Designing an antibody Fv against a DUF3768 domain-containing protein

Target, a DUF3768 domain-containing protein from Alphaproteobacteria (residues unprefixed): MTNDTAQRTEATRRLNEQARSNPGIACRANITIGFQSLSDADRIGALSQIIAFTDFTGENDPHGEQDFGAVYRLASGEWTQQRPQDDKQISETVFWKIDYYDNALEFGSDAPWDASKTTRVMTIMLASEY

Starting Fv (heavy chain H:, light chain L:, each numbered sequentially): VH: QVQLQESGPGLVKPSETLSLTCTVSGFIMRFFPVHWVRQAPGKGLEWLGVINLREYQQYNTPFTSRLTISVDTSKNQFSLKLSSVTAADTAVYYCARLGPDSDSHWGQGTLVTVSS VL: EIVLTQSPDFQSVTPKEKVTITCRASQSVRFYLHWYQQKPDQSPKLLIKHAKELESGIPSRFSGSGSGTDFTLTINSLEAEDAATYYCQQSRHRPLTFGQGTKLEIK

All structures and binding outcomes here are computed predictions, not measurements.

1. The first design makes H:G99D in CDR-H3 of the starting Fv, which has no reliably modelled pose and thus no assignable contacts. Predicted binding after the replacement is weaker. The variant cannot be placed reliably either, so contacts offer no explanation. The starting Fv remains the incumbent, the best design so far.

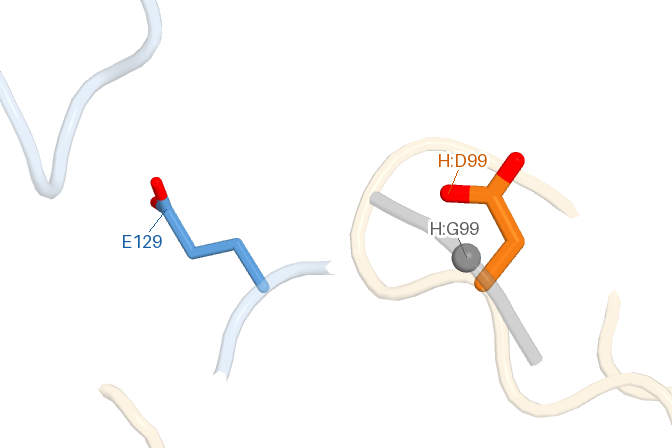
H:G99D near E129, with the old side chain gray, the new one orange and target residues blue. Only one of the repeated predictions is pictured each time, with dashes for its possible hydrogen bonds; only those that persist from model to model count as bonds in the text.

2. L:S91N alters CDR-L3, again with no prior contacts to consult. Modelling suggests that the binder gains affinity, and this design becomes the incumbent. A defined pose appears, with the L:N91 backbone hydrogen-bonded to S128. Since serine has the same backbone, asparagine may act indirectly, through loop shape.

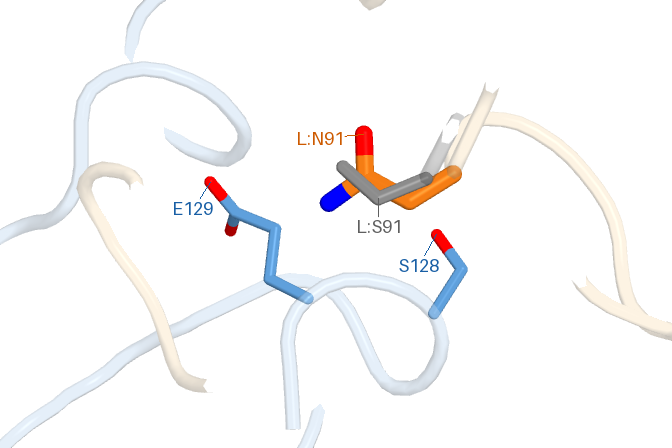
L:S91N beside S128 and E129.

3. This design pairs H:F31L with H:Y56F. In CDR-H1, H:F31 lies against D99 and Y101 and hydrogen-bonds to K97 through its backbone; in CDR-H2, H:Y56 nestles among F68, F95 and Y130. If both are introduced, the predicted verdict is severe impairment. No dependable pose remains, and this pair alone cannot show which replacement is responsible.

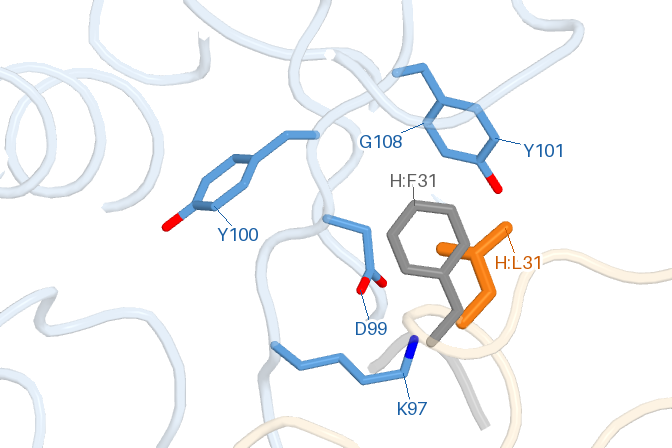
H:F31L with K97, D99, Y100, Y101 and G108.

4. Next come H:R30K, H:F31H, H:E55G and H:G99D. Beforehand, H:R30 forms salt bridges with E65 and D67, H:F31 meets K97, D99 and Y101, H:E55 rests on P62, and H:G99 grazes E129. For binding, the set is predicted to be beneficial, and all four pass into the new incumbent. H:H31 hydrogen-bonds to D67, contacts F68 and K97, and bonds through its backbone to Y130. H:K30 and H:G55 have no steady partners, while H:D99 still grazes E129. Nearby, H:F27 and H:M29 gain contacts as H:I28 and H:R54 lose some. A polar ring may suit this charged patch, but no replacement can be credited alone.

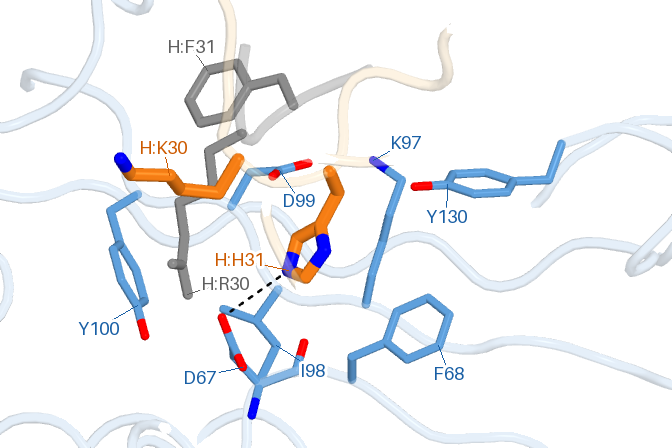
H:F31H and H:R30K with D67, F68, K97, D99 and Y130.

5. H:Y56M replaces the ring that sits among F68, F95 and Y130. Once it is made, the modelled interaction is badly undermined. The complex loses its defined pose, suggesting that a flexible hydrophobic chain cannot substitute for a flat ring in this aromatic cluster.

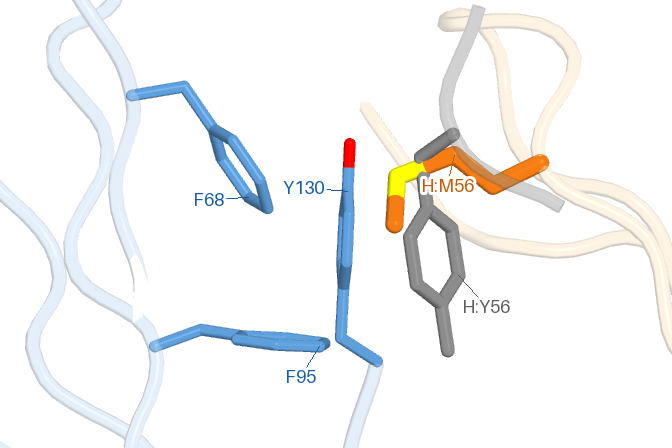
H:Y56M with F68, F95 and Y130.

6. H:M29N and H:D99R change a CDR-H1 methionine lying across D99, Y101 and G108, and an aspartate just reaching E129. Computed binding after these replacements is weaker. H:N29 hydrogen-bonds to D99, as H:H31 now does, while H:R99 only brushes E129 and Y130. The new bonds may not repay the lost methionine packing, although the arginine could also contribute.

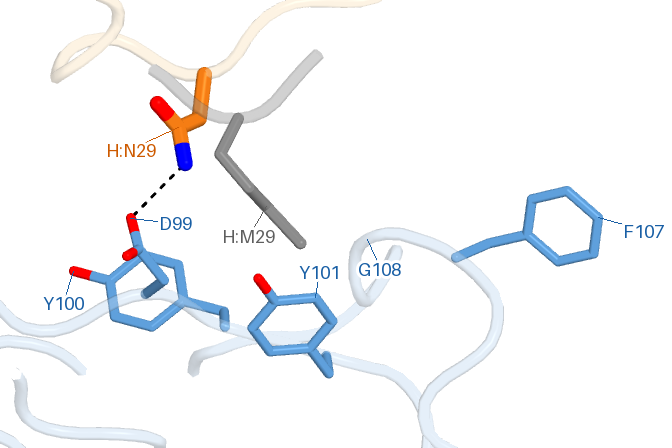
H:M29N with D99, Y100, Y101, F107 and G108.

7. This design combines H:H31R, H:Y56N, L:Y32W and L:R94N. H:H31 engages D67, F68, K97 and Y130, and H:Y56 occupies the aromatic cluster. L:Y32 in CDR-L1 hydrogen-bonds to G34 and S37, and L:R94 in CDR-L3 to the backbones of A127 and Y130. Modelling suggests that the binder loses much of its affinity. No trustworthy pose emerges, plausibly because several anchors change together.

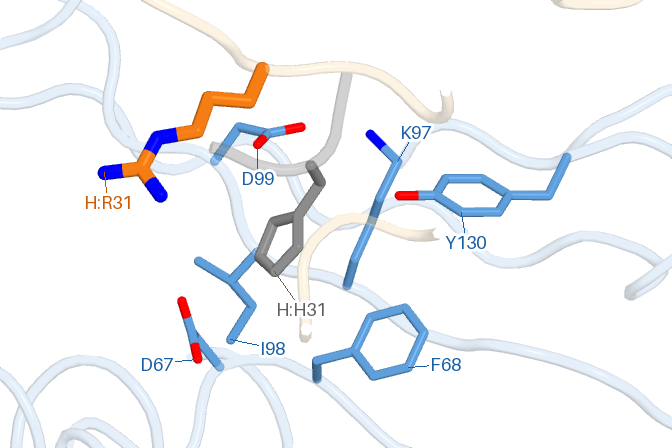
H:H31R, overlaid on the incumbent's pose, with D67, F68, K97, D99 and Y130.

8. Here H:R54Y and H:Y56R accompany L:F31N and L:H50A. H:R54 touches H63 and forms salt bridges with E65 and D67, and H:Y56 meets the aromatic cluster. L:F31 and the CDR-L2 residue L:H50 cover I33, with L:F31 also reaching S37. For binding, the combination is predicted to be very harmful. The Fv cannot be placed with confidence; losing both charge pairing and ring packing is a likely cause.

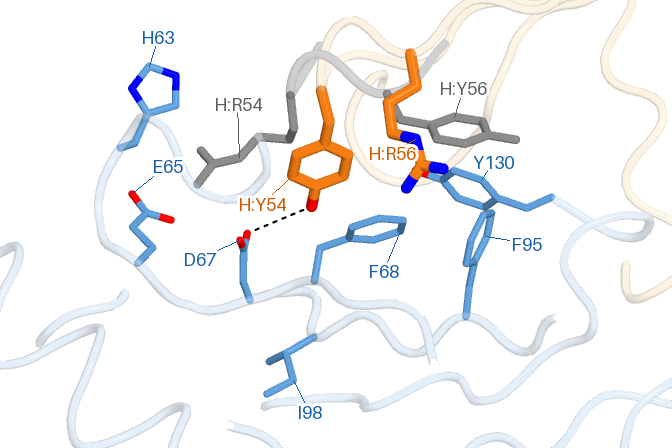
H:R54Y and H:Y56R with H63, E65, D67, F68, F95 and Y130.

9. H:R54Y now comes with H:Y56L, L:Y32R and L:R92Y. The first three positions engage the acidic E65/D67 loop, the aromatic cluster and G34/S37, respectively. L:R92 forms a salt bridge with E92 and bonds through its backbone to S128. If these are introduced, the expected verdict is severe impairment. The pose becomes uncertain, perhaps partly because arginines facing acidic residues are removed, but the effects cannot be separated.

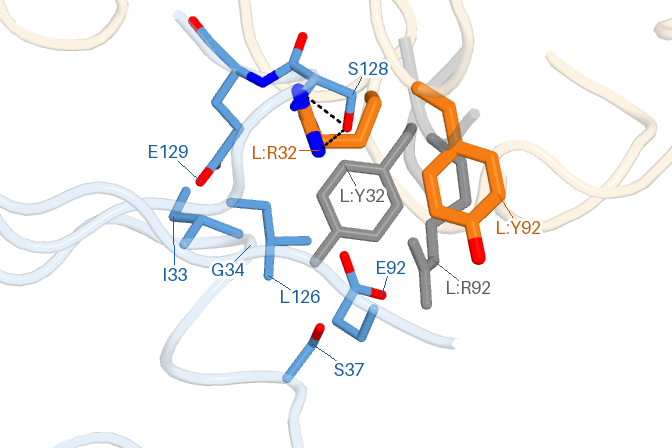
L:Y32R and L:R92Y with G34, S37, E92, L126 and S128.

10. This design makes H:D101L and L:Y32F. In CDR-H3, H:D101 sits near the like-charged E129, while L:Y32 hydrogen-bonds to S37 and the G34 backbone. Once both are made, the predicted interaction is greatly strengthened, giving a new incumbent. H:L101 rests against N30 and T32, L:F32 contacts G34, L126 and E129, and CDR-H1 rearranges its contacts. Relief of charge repulsion and better nonpolar packing are both plausible, though neither replacement is tested alone.

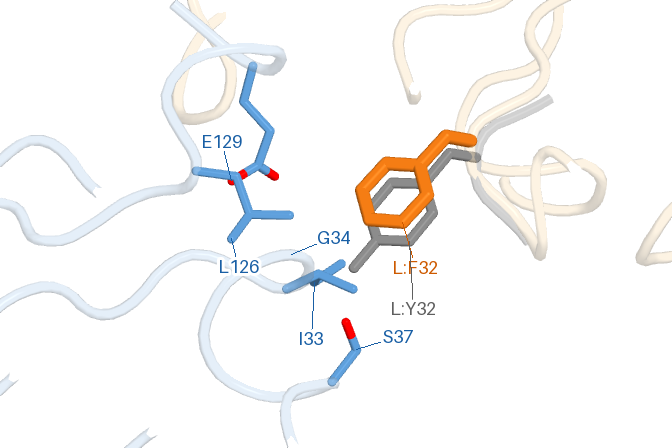
L:Y32F with I33, G34, S37, L126 and E129.

11. H:N52L and H:G55Y alter CDR-H2, where H:N52 hydrogen-bonds to Y130 and H:G55 skims E59 and P62. Predicted binding after the pair is much weaker. H:L52 contacts F68, K97 and Y130 without that hydrogen bond. H:Y55 bonds to D67 and leans on F68 and K97, while H:R54 loses its hold on D67 and F68. The added bulk appears to displace more valuable interactions.

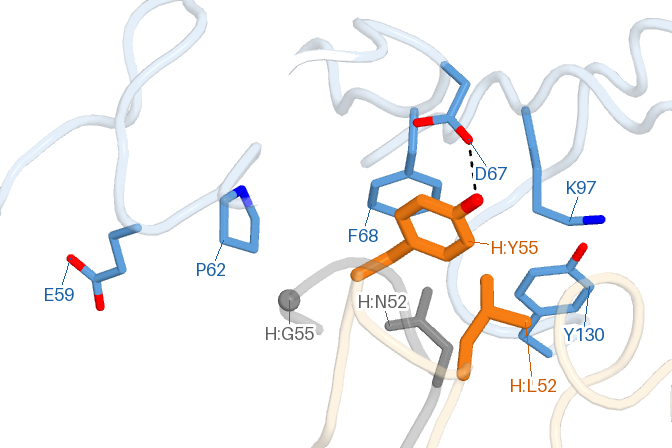
H:G55Y and H:N52L with E59, P62, D67, F68, K97 and Y130.

12. Next are H:H31M and L:R94W. H:H31 now lies along D99, Y100 and Y101, with hydrogen bonds to K97 and Y100; L:R94 bonds to the backbones of A127, S128 and Y130. Modelling suggests a large loss of affinity. No credible pose survives, possibly because neither new side chain reproduces the old hydrogen bonding.

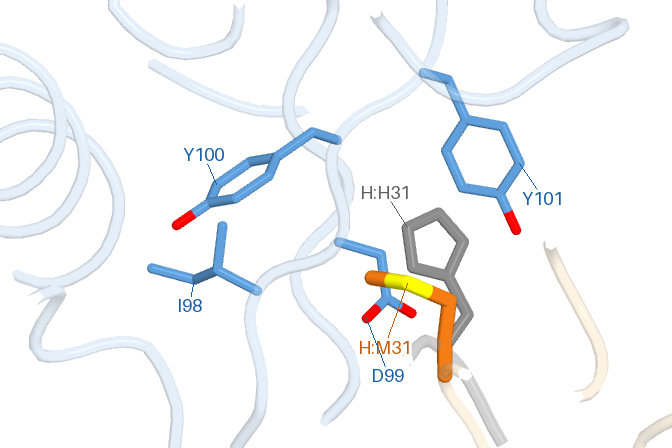
H:H31M, overlaid on the incumbent's pose, with I98, D99, Y100 and Y101.

13. H:P33R and H:N52S change residues that both press against Y130, the asparagine also hydrogen-bonding to it. If both are introduced, the computed verdict is major impairment. The binder has no settled placement. Arginine may crowd Y130, or serine may be too short to reach it.

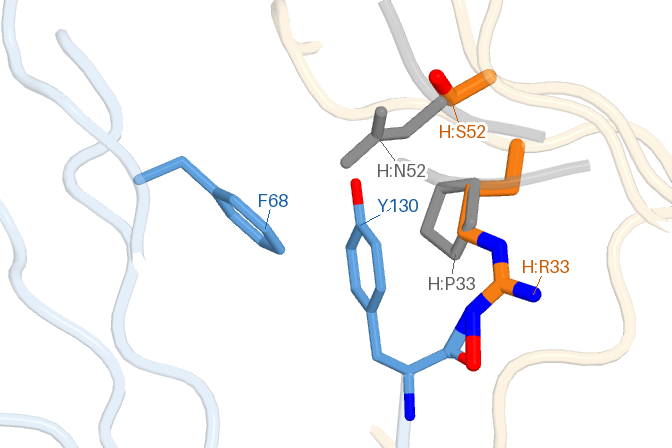
H:P33R and H:N52S with F68 and Y130.

14. H:Y56F, now alone, removes the hydroxyl from the ring contacting F68, F95 and Y130. For binding, it is predicted to be essentially inconsequential, and the incumbent keeps its tyrosine. H:F56 retains the same partners, so the ring seems to be what matters. This casts suspicion on H:F31L in design 3, although the background differs.

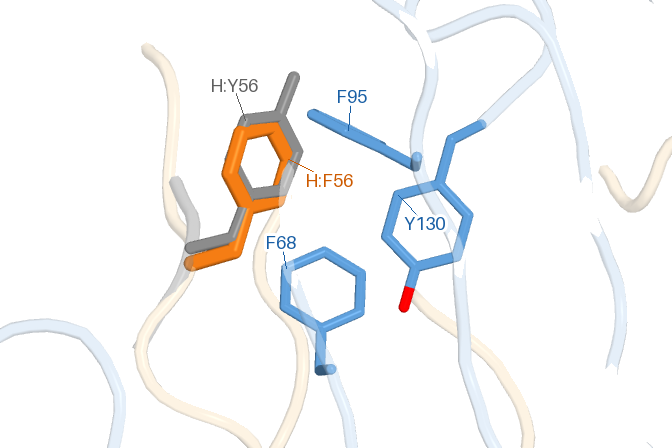
H:Y56F with F68, F95 and Y130.

15. L:R94N shortens the side chain that bonds to the backbones of A127, S128 and Y130. Once it is made, the modelled interaction is severely undermined. The pose is no longer reliable. Arginine's reach and positive charge probably suit the backbone oxygens at the end of the target's last helix.

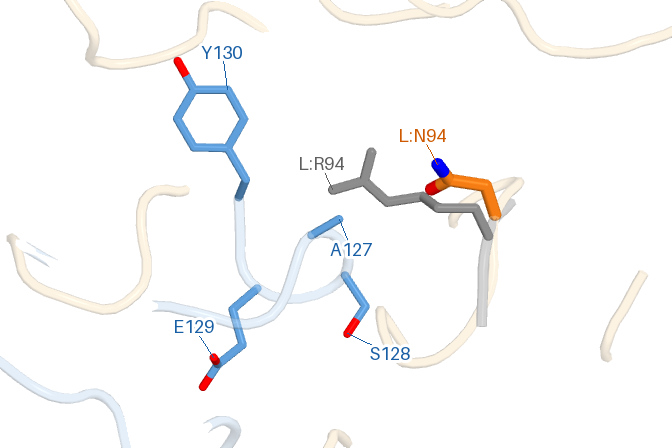
L:R94N with A127, S128, E129 and Y130.

16. H:H31F restores the starting residue where histidine follows the strand from K97 to Y101. For binding, the reversion is predicted to be very harmful. The Fv adopts a different pose, with H:F31 against I44, L47, S48 and I51. Phenylalanine cannot make histidine's bond to the Y100 backbone, which may explain the move. It does occupy the original site after design 2, so the preference probably depends on neighbouring residues.

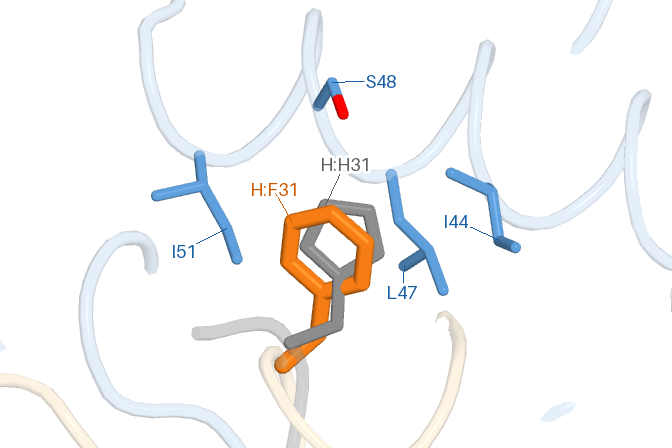
H:H31F with I44, L47, S48 and I51, the incumbent overlaid on the variant's pose.

Design 10 is the best overall, with far better predicted binding than the start and a confidently modelled interface. It carries H:R30K, H:F31H, H:E55G, H:G99D, H:D101L, L:Y32F and L:S91N.

Final Fv: VH: QVQLQESGPGLVKPSETLSLTCTVSGFIMKHFPVHWVRQAPGKGLEWLGVINLRGYQQYNTPFTSRLTISVDTSKNQFSLKLSSVTAADTAVYYCARLDPLSDSHWGQGTLVTVSS VL: EIVLTQSPDFQSVTPKEKVTITCRASQSVRFFLHWYQQKPDQSPKLLIKHAKELESGIPSRFSGSGSGTDFTLTINSLEAEDAATYYCQQNRHRPLTFGQGTKLEIK

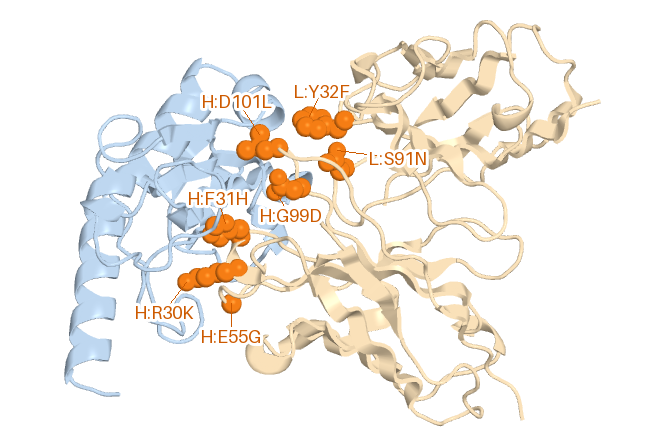
The final complex, with the target pale blue, the binder pale orange and side chains that differ from the start as orange spheres.

The predictions favor a binder that grips the target's C-terminal residues and the adjoining strand. Single replacements give the clearest support for an aromatic ring at H:56 against F68, F95 and Y130, arginine at L:94 for the terminal backbone, histidine at H:31 beside Y100, and asparagine at L:91.

Combined replacements and modelled contacts suggest, less firmly, keeping H:P33 and H:N52 around Y130 and positive side chains at H:30, H:54 and L:92 facing E65, D67, D99 and E92. They also favor nonpolar side chains at H:101 and L:32, and rings at L:31 and L:50 over I33. The changes to avoid are a nonaromatic H:56, a short L:94, and probably a negative charge near E129 or bulk at H:52 and H:55 that dislodges H:R54.